A minibinder for FKBP1A, one mutation at a time

The target was the peptidyl-prolyl cis-trans isomerase FKBP1A.

Target sequence: MGVQVETISPGDGRTFPKRGQTCVVHYTGMLEDGKKFDSSRDRNKPFKFTLGKQEVIRGWEEGVAQMSVGQRAKLIISSDYAYGATGHPGIIPPHATLVFDVELLKLE

Starting binder sequence: GEEEAIERALRRYRRMSPREKADLTGEILTGLIRQSKPPEEMSPAELRAYEAGLAVLREYLREQQ

Predicted complex (target, then binder):
Amino acid sequence: MGVQVETISPGDGRTFPKRGQTCVVHYTGMLEDGKKFDSSRDRNKPFKFTLGKQEVIRGWEEGVAQMSVGQRAKLIISSDYAYGATGHPGIIPPHATLVFDVELLKLE
Amino acid sequence: GEEEAIERALRRYRRMSPREKADLTGEILTGLIRQSKPPEEMSPAELRAYEAGLAVLREYLREQQ
Repeated sequence: MGVQVETISPGDGRTFPKRGQTCVVHYTGMLEDGKKFDSSRDRNKPFKFTLGKQEVIRGWEEGVAQMSVGQRAKLIISSDYAYGATGHPGIIPPHATLVFDVELLKLE
Repeated sequence: GEEEAIERALRRYRRMSPREKADLTGEILTGLIRQSKPPEEMSPAELRAYEAGLAVLREYLREQQ
């Protein structure tokens, strides 16, 4: 349960997000079967959120915090760290495990 | 009601340019990544917007297939 972080490409290994910093990422969100439901790369626009403000699902809060700048990783997120029993009808099924391909581009 | 809000949202969406569609769906999708109120805690206006947004996303995803 929770979030598992699997590195695709390493980051610098020393610059990690701190609470209150803005993380600038590219991501692709997929269901467990690999079907994409969202991607910032398709929009050619990085997504920004501030760590520690609960602006994003818990799996991102805990997963991105373990990434260093430049790292690209697969975040495998159990439903209780994502959208739970509710999901988002027609988009995210109930109890869905989600897979996010996330690249931490920079901190601001 | 919600049915009318959905119908209006879909009519507007269908007339949008590809760039406008990408911008709108991007805003709705980033809202899903952001932690938001569960439906039980939404006001009626918030719930109408939520349901209309989901309807637009479902149509967008069908278009990607």

All structures and effects on binding described here were predicted by computer, not measured.

In round 1, the mutation R58M in helix 3 of the binder was predicted to be tolerated. Arg58 had rested against target Gly90 and donated a hydrogen bond to the backbone of target Pro89. Methionine gave up that bond but touched both Gly90 and Ile91 in the same loop, while binder Leu54 came against target Pro89. The added nonpolar contact may have offset the lost bond. The starting design remained the incumbent.

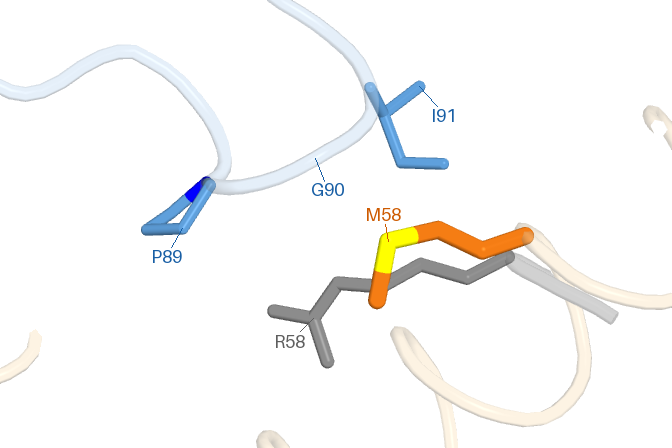
R58M with target Pro89, Gly90 and Ile91, showing the old side chain in gray, the new one in orange and target residues in blue. In every panel, a dashed line is a polar contact in that particular model; the text counts only contacts that most of the models share.

Round 2 introduced I33L in helix 2, which was predicted to improve binding. Ile33 had sat in an aromatic pocket formed by target Tyr27, Phe47, Trp60 and Phe100. Leucine kept these neighbors and also reached target Ile57, and its backbone formed hydrogen bonds with the backbone of Ile57 and with target Tyr83. Binder Leu61, meanwhile, lost contact with target Ile91. Leucine branches farther from the main chain than isoleucine, which may have let it seat better in the pocket. This variant became the incumbent.

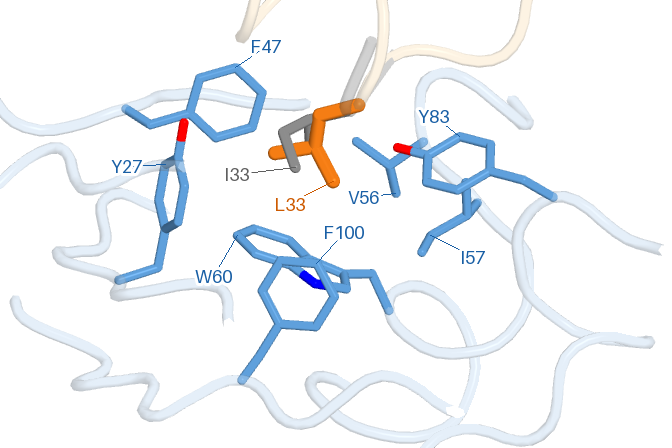
I33L among target Tyr27, Phe47, Val56, Ile57, Trp60, Tyr83 and Phe100.

L29I, in round 3, was disfavored by the calculation. Leu29, a turn earlier in helix 2, had lain against target Asp38. The mutant could not be placed reliably on the target, so no new contacts could be read. Branching at the beta carbon may have suited this helical site poorly, and leucine was retained.

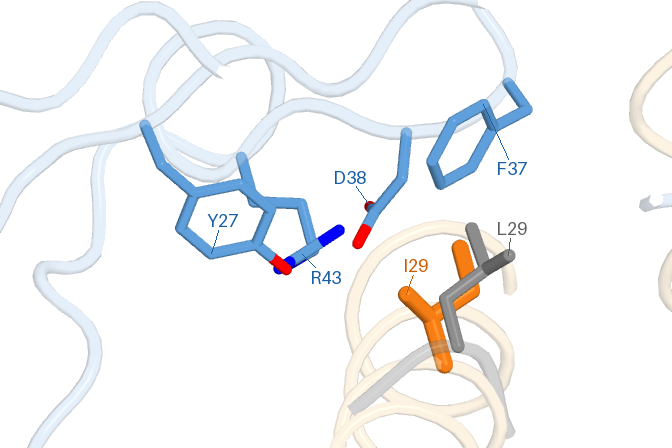
L29I with target Tyr27, Phe37, Asp38 and Arg43.

In round 4, A22G in helix 2 was predicted to leave binding about the same. Ala22 had made no consistent contact with the target, and glycine only grazed target Arg43. Apparently the methyl group had contributed little, and the incumbent kept Ala22.

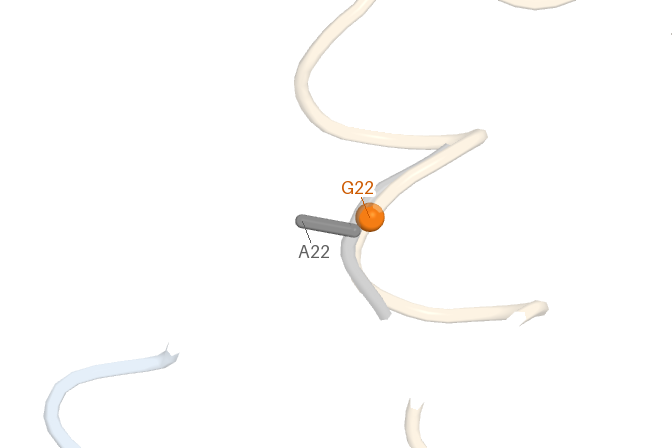
A22G, with no target residue near enough to be drawn.

The mutation in round 5, R34N in helix 2, was predicted to impair binding. Arg34 had leaned on target Phe47, hydrogen-bonded to the backbone of target Lys48 and formed a salt bridge with target Glu55. No dependable model of the mutant complex emerged, but a short, neutral amide would be unlikely to replace arginine's reach and charge. The incumbent was unchanged.

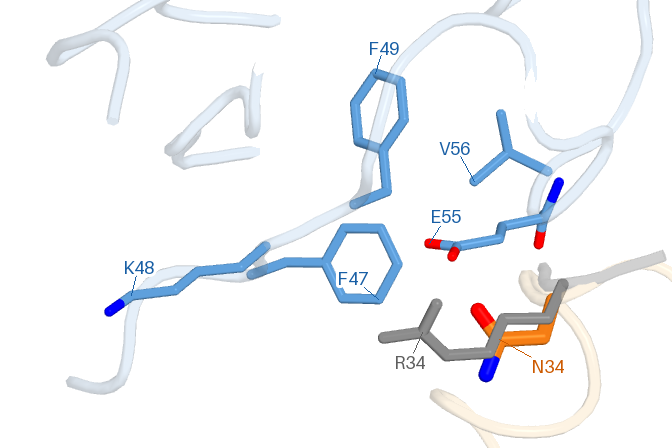
R34N beside target Phe47, Lys48, Phe49, Glu55 and Val56.

Round 6 tested T30E, also in helix 2, and the calculation favored it. Thr30 had simply touched target Phe47. Glutamate preserved that contact and added a salt bridge with target Arg43. The gain plausibly came from a side chain that offered methylene groups to the aromatic ring and a negative tip to the arginine. Glu30 joined Leu33 in the incumbent.

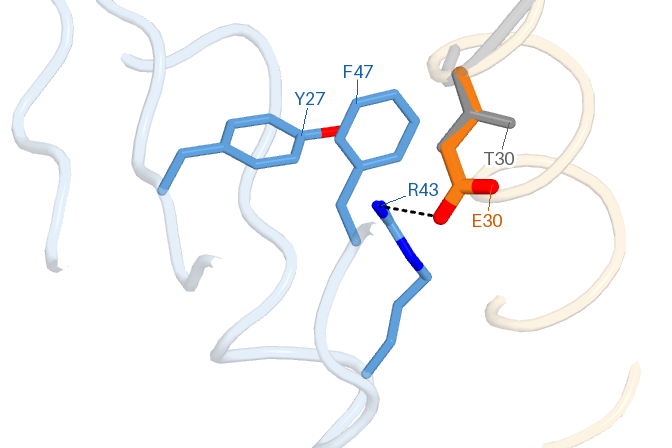
T30E with target Tyr27, Arg43 and Phe47.

In round 7, G26D was predicted to be severely damaging. Gly26 in helix 2 had only brushed target Arg43, whereas aspartate pressed against it and formed a salt bridge. However, binder Leu33 lost its packing and backbone hydrogen bond with target Ile57, along with its bond to target Tyr83. A side chain at position 26 may have shifted the helix in the pocket, at a cost the new charge pair could not repay. Glycine stayed.

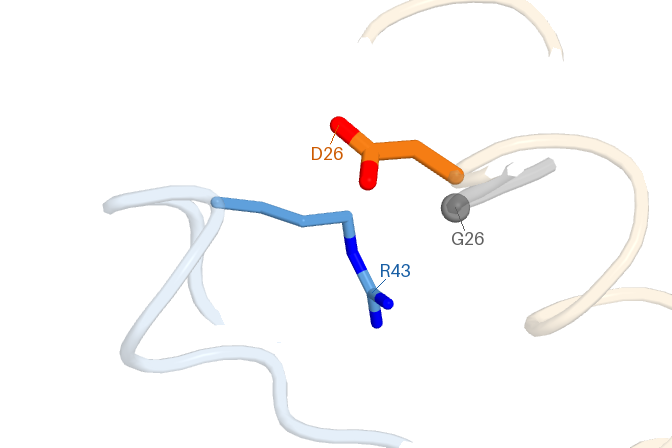
G26D next to target Arg43.

E30P, in round 8, was strongly disfavored by the calculation. Proline lay against target Arg43 and Phe47 but could not form the salt bridge that Glu30 had made with Arg43. Lacking an amide hydrogen, it probably also strained helix 2. The mutation was discarded.

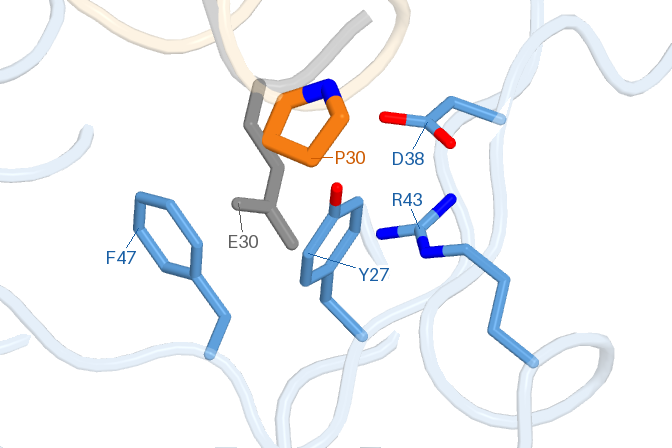
E30P with target Tyr27, Asp38, Arg43 and Phe47.

Round 9 brought R34V, which was predicted to impair binding greatly. Valine merely touched target Glu55, without arginine's salt bridge or its contacts with target Phe47 and Lys48. Next door, binder Leu33 lost its packing against target Ile57 and its hydrogen bond to target Tyr83. Arg34, which was retained, thus seemed to help hold its neighbor in the pocket.

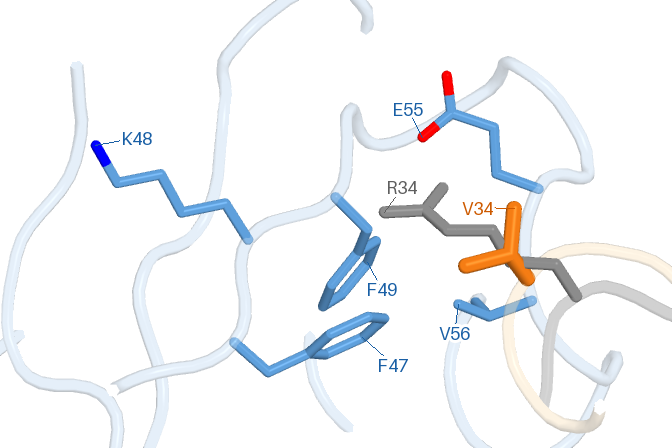
R34V beside target Phe47, Lys48, Phe49, Glu55 and Val56.

In round 10, L57V in helix 3 of the binder was predicted to be advantageous. Both leucine and the smaller valine made a hydrophobic contact with target Ile91, so the contacts did not explain the difference. Val57 was carried forward with Leu33 and Glu30.

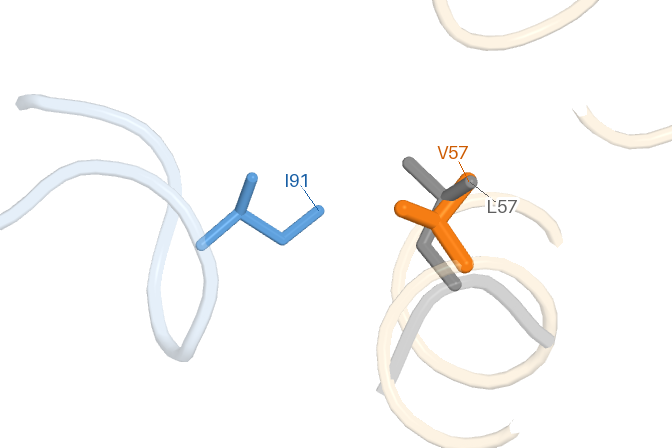
L57V next to target Ile91.

Round 11 applied R34N to this newer incumbent, and it was predicted to be highly damaging. This time the complex could be modeled. Like valine, asparagine touched target Glu55 but lost the salt bridge and the contacts with target Phe47 and Lys48. Binder Glu30 gained packing against target Arg43, yet binder Leu33 again lost its bond to target Tyr83. Polarity alone was apparently no substitute for length and positive charge, and Arg34 stayed.

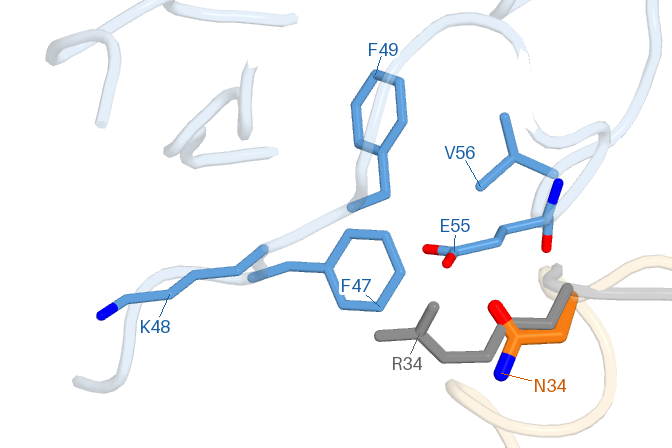
R34N with target Phe47, Lys48, Phe49, Glu55 and Val56.

E30P returned in round 12 and was predicted to impair binding severely. Proline again touched target Arg43 and Phe47 without a salt bridge, and binder Leu33 now lost its packing and backbone bond with target Ile57. Elsewhere, the backbone of binder Leu32 bonded to target His88, and binder Leu54 and Arg58 met target Pro89 and Ile91, respectively. These additions along the target loop evidently did not compensate, and the incumbent stood.

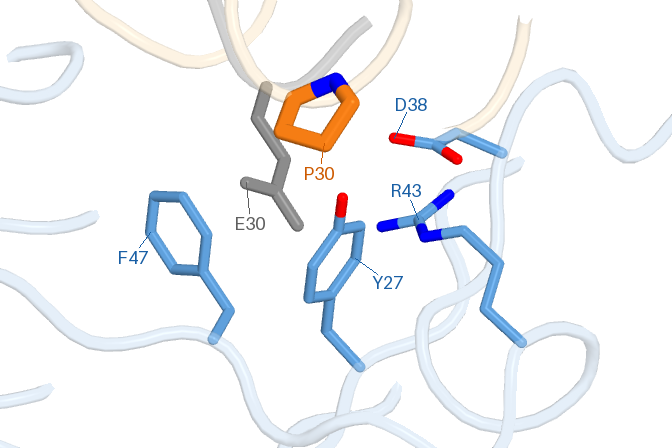
E30P among target Tyr27, Asp38, Arg43 and Phe47.

In round 13, L33P was heavily disfavored by the calculation. Proline kept the contact with target Phe47 and the backbone bond with target Ile57, but no longer packed against target Tyr27, Ile57, Trp60 or Phe100, or bonded to Tyr83. Binder Leu61 also parted from target Phe37. The compact ring probably left much of the pocket empty and may have distorted the helix. Leu33 was kept.

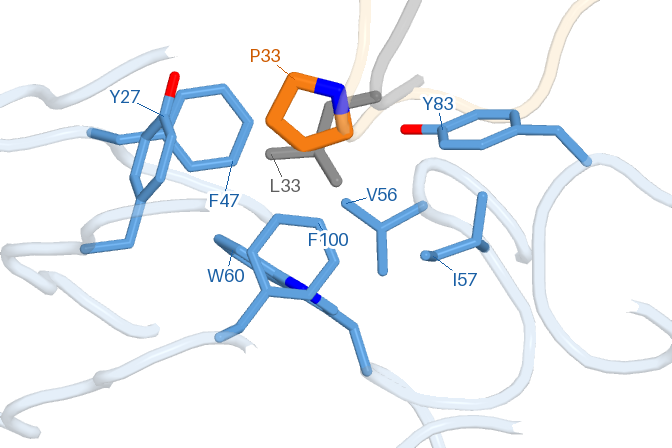
L33P among target Tyr27, Phe47, Val56, Ile57, Trp60, Tyr83 and Phe100.

L29Q, the mutation of round 14, was predicted to be tolerated. Glutamine lay against target Asp38 as leucine had and added a hydrogen bond to the backbone of target Phe37, while binder Arg58 reached target Ile91. The cost of stripping water from the amide may have canceled these gains. Taken with L29I, this suggested that shape mattered more than hydrophobicity here. The incumbent retained Leu29.

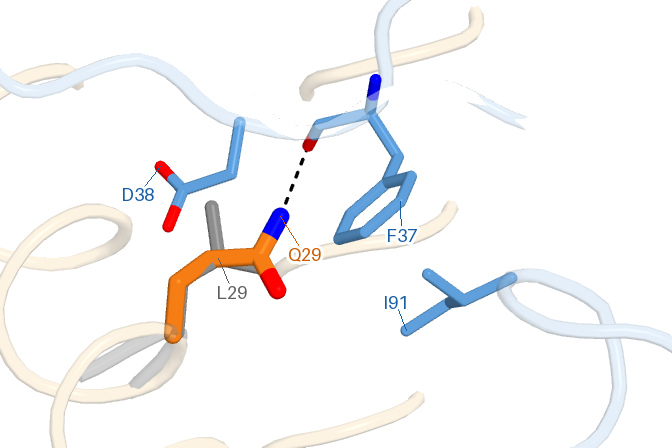
L29Q with target Phe37, Asp38 and Ile91.

Round 15 examined L33F, which was predicted to be very damaging. Phenylalanine still met target Tyr27, Phe47, Trp60 and Phe100, but touched target Val56 in place of Ile57, and its backbone no longer bonded to target Ile57 or Tyr83. Binder Leu54 gained a contact with target Pro89. The ring was probably too bulky to let the main chain settle against its partners, so leucine remained.

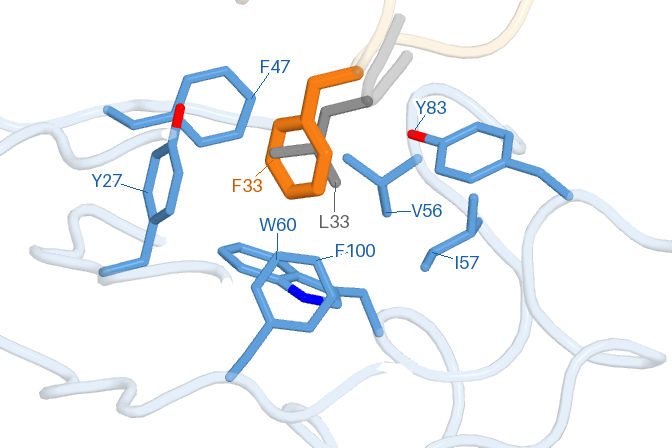
L33F among target Tyr27, Phe47, Val56, Ile57, Trp60, Tyr83 and Phe100.

In round 16, A22L was predicted to improve binding. Ala22 had been only in glancing contact with target Arg43, whereas leucine nestled against both Asp42 and Arg43 in a target helix. Binder Arg19 also gained a hydrogen bond to the backbone of Arg43. The longer side chain probably spanned a gap that alanine and glycine left open, reaching the nonpolar portions of these charged residues. This variant became the incumbent.

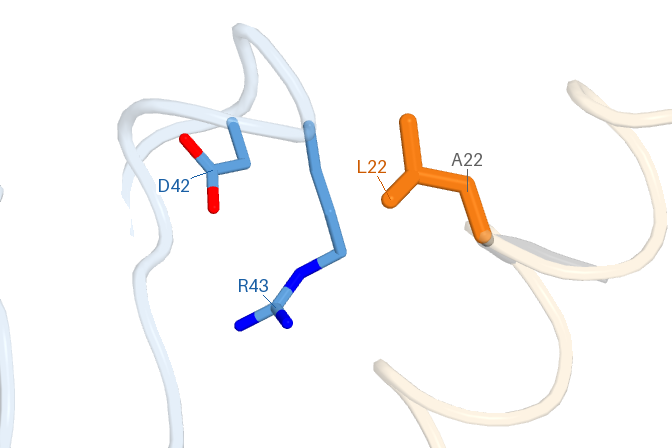
A22L beside target Asp42 and Arg43.

The best design overall combined A22L, T30E, I33L and L57V. It was predicted to bind far better than the starting design, and its interface was modeled with confidence.

Final binder sequence: GEEEAIERALRRYRRMSPREKLDLTGEILEGLLRQSKPPEEMSPAELRAYEAGLAVVREYLREQQ

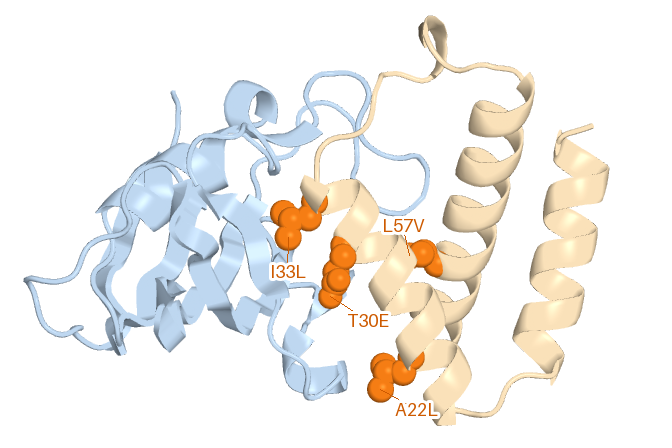
The whole final complex, with the target in pale blue, the binder in pale orange and side chains that differ from the start as orange spheres.

Against FKBP1A, the predictions favored a binder anchored by leucine at position 33, with its side chain in the aromatic pocket and its backbone bonded to target Ile57 and Tyr83. Around this anchor they favored long, charged side chains: arginine at 34 for target Glu55 and glutamate at 30 for target Arg43, both also resting on target Phe47. Leucine was preferred at 22, against target Asp42 and Arg43, and valine at 57, against target Ile91. Binder position 29 accepted leucine or glutamine, and 58 accepted arginine or methionine.

The calculations disfavored proline at binder positions 30 and 33, phenylalanine at 33, isoleucine at 29, short neutral residues at 34, and aspartate in place of Gly26. Above all, they favored keeping the anchor seated, since no variant that lost its backbone bond to target Ile57 or Tyr83 was rescued by new contacts elsewhere.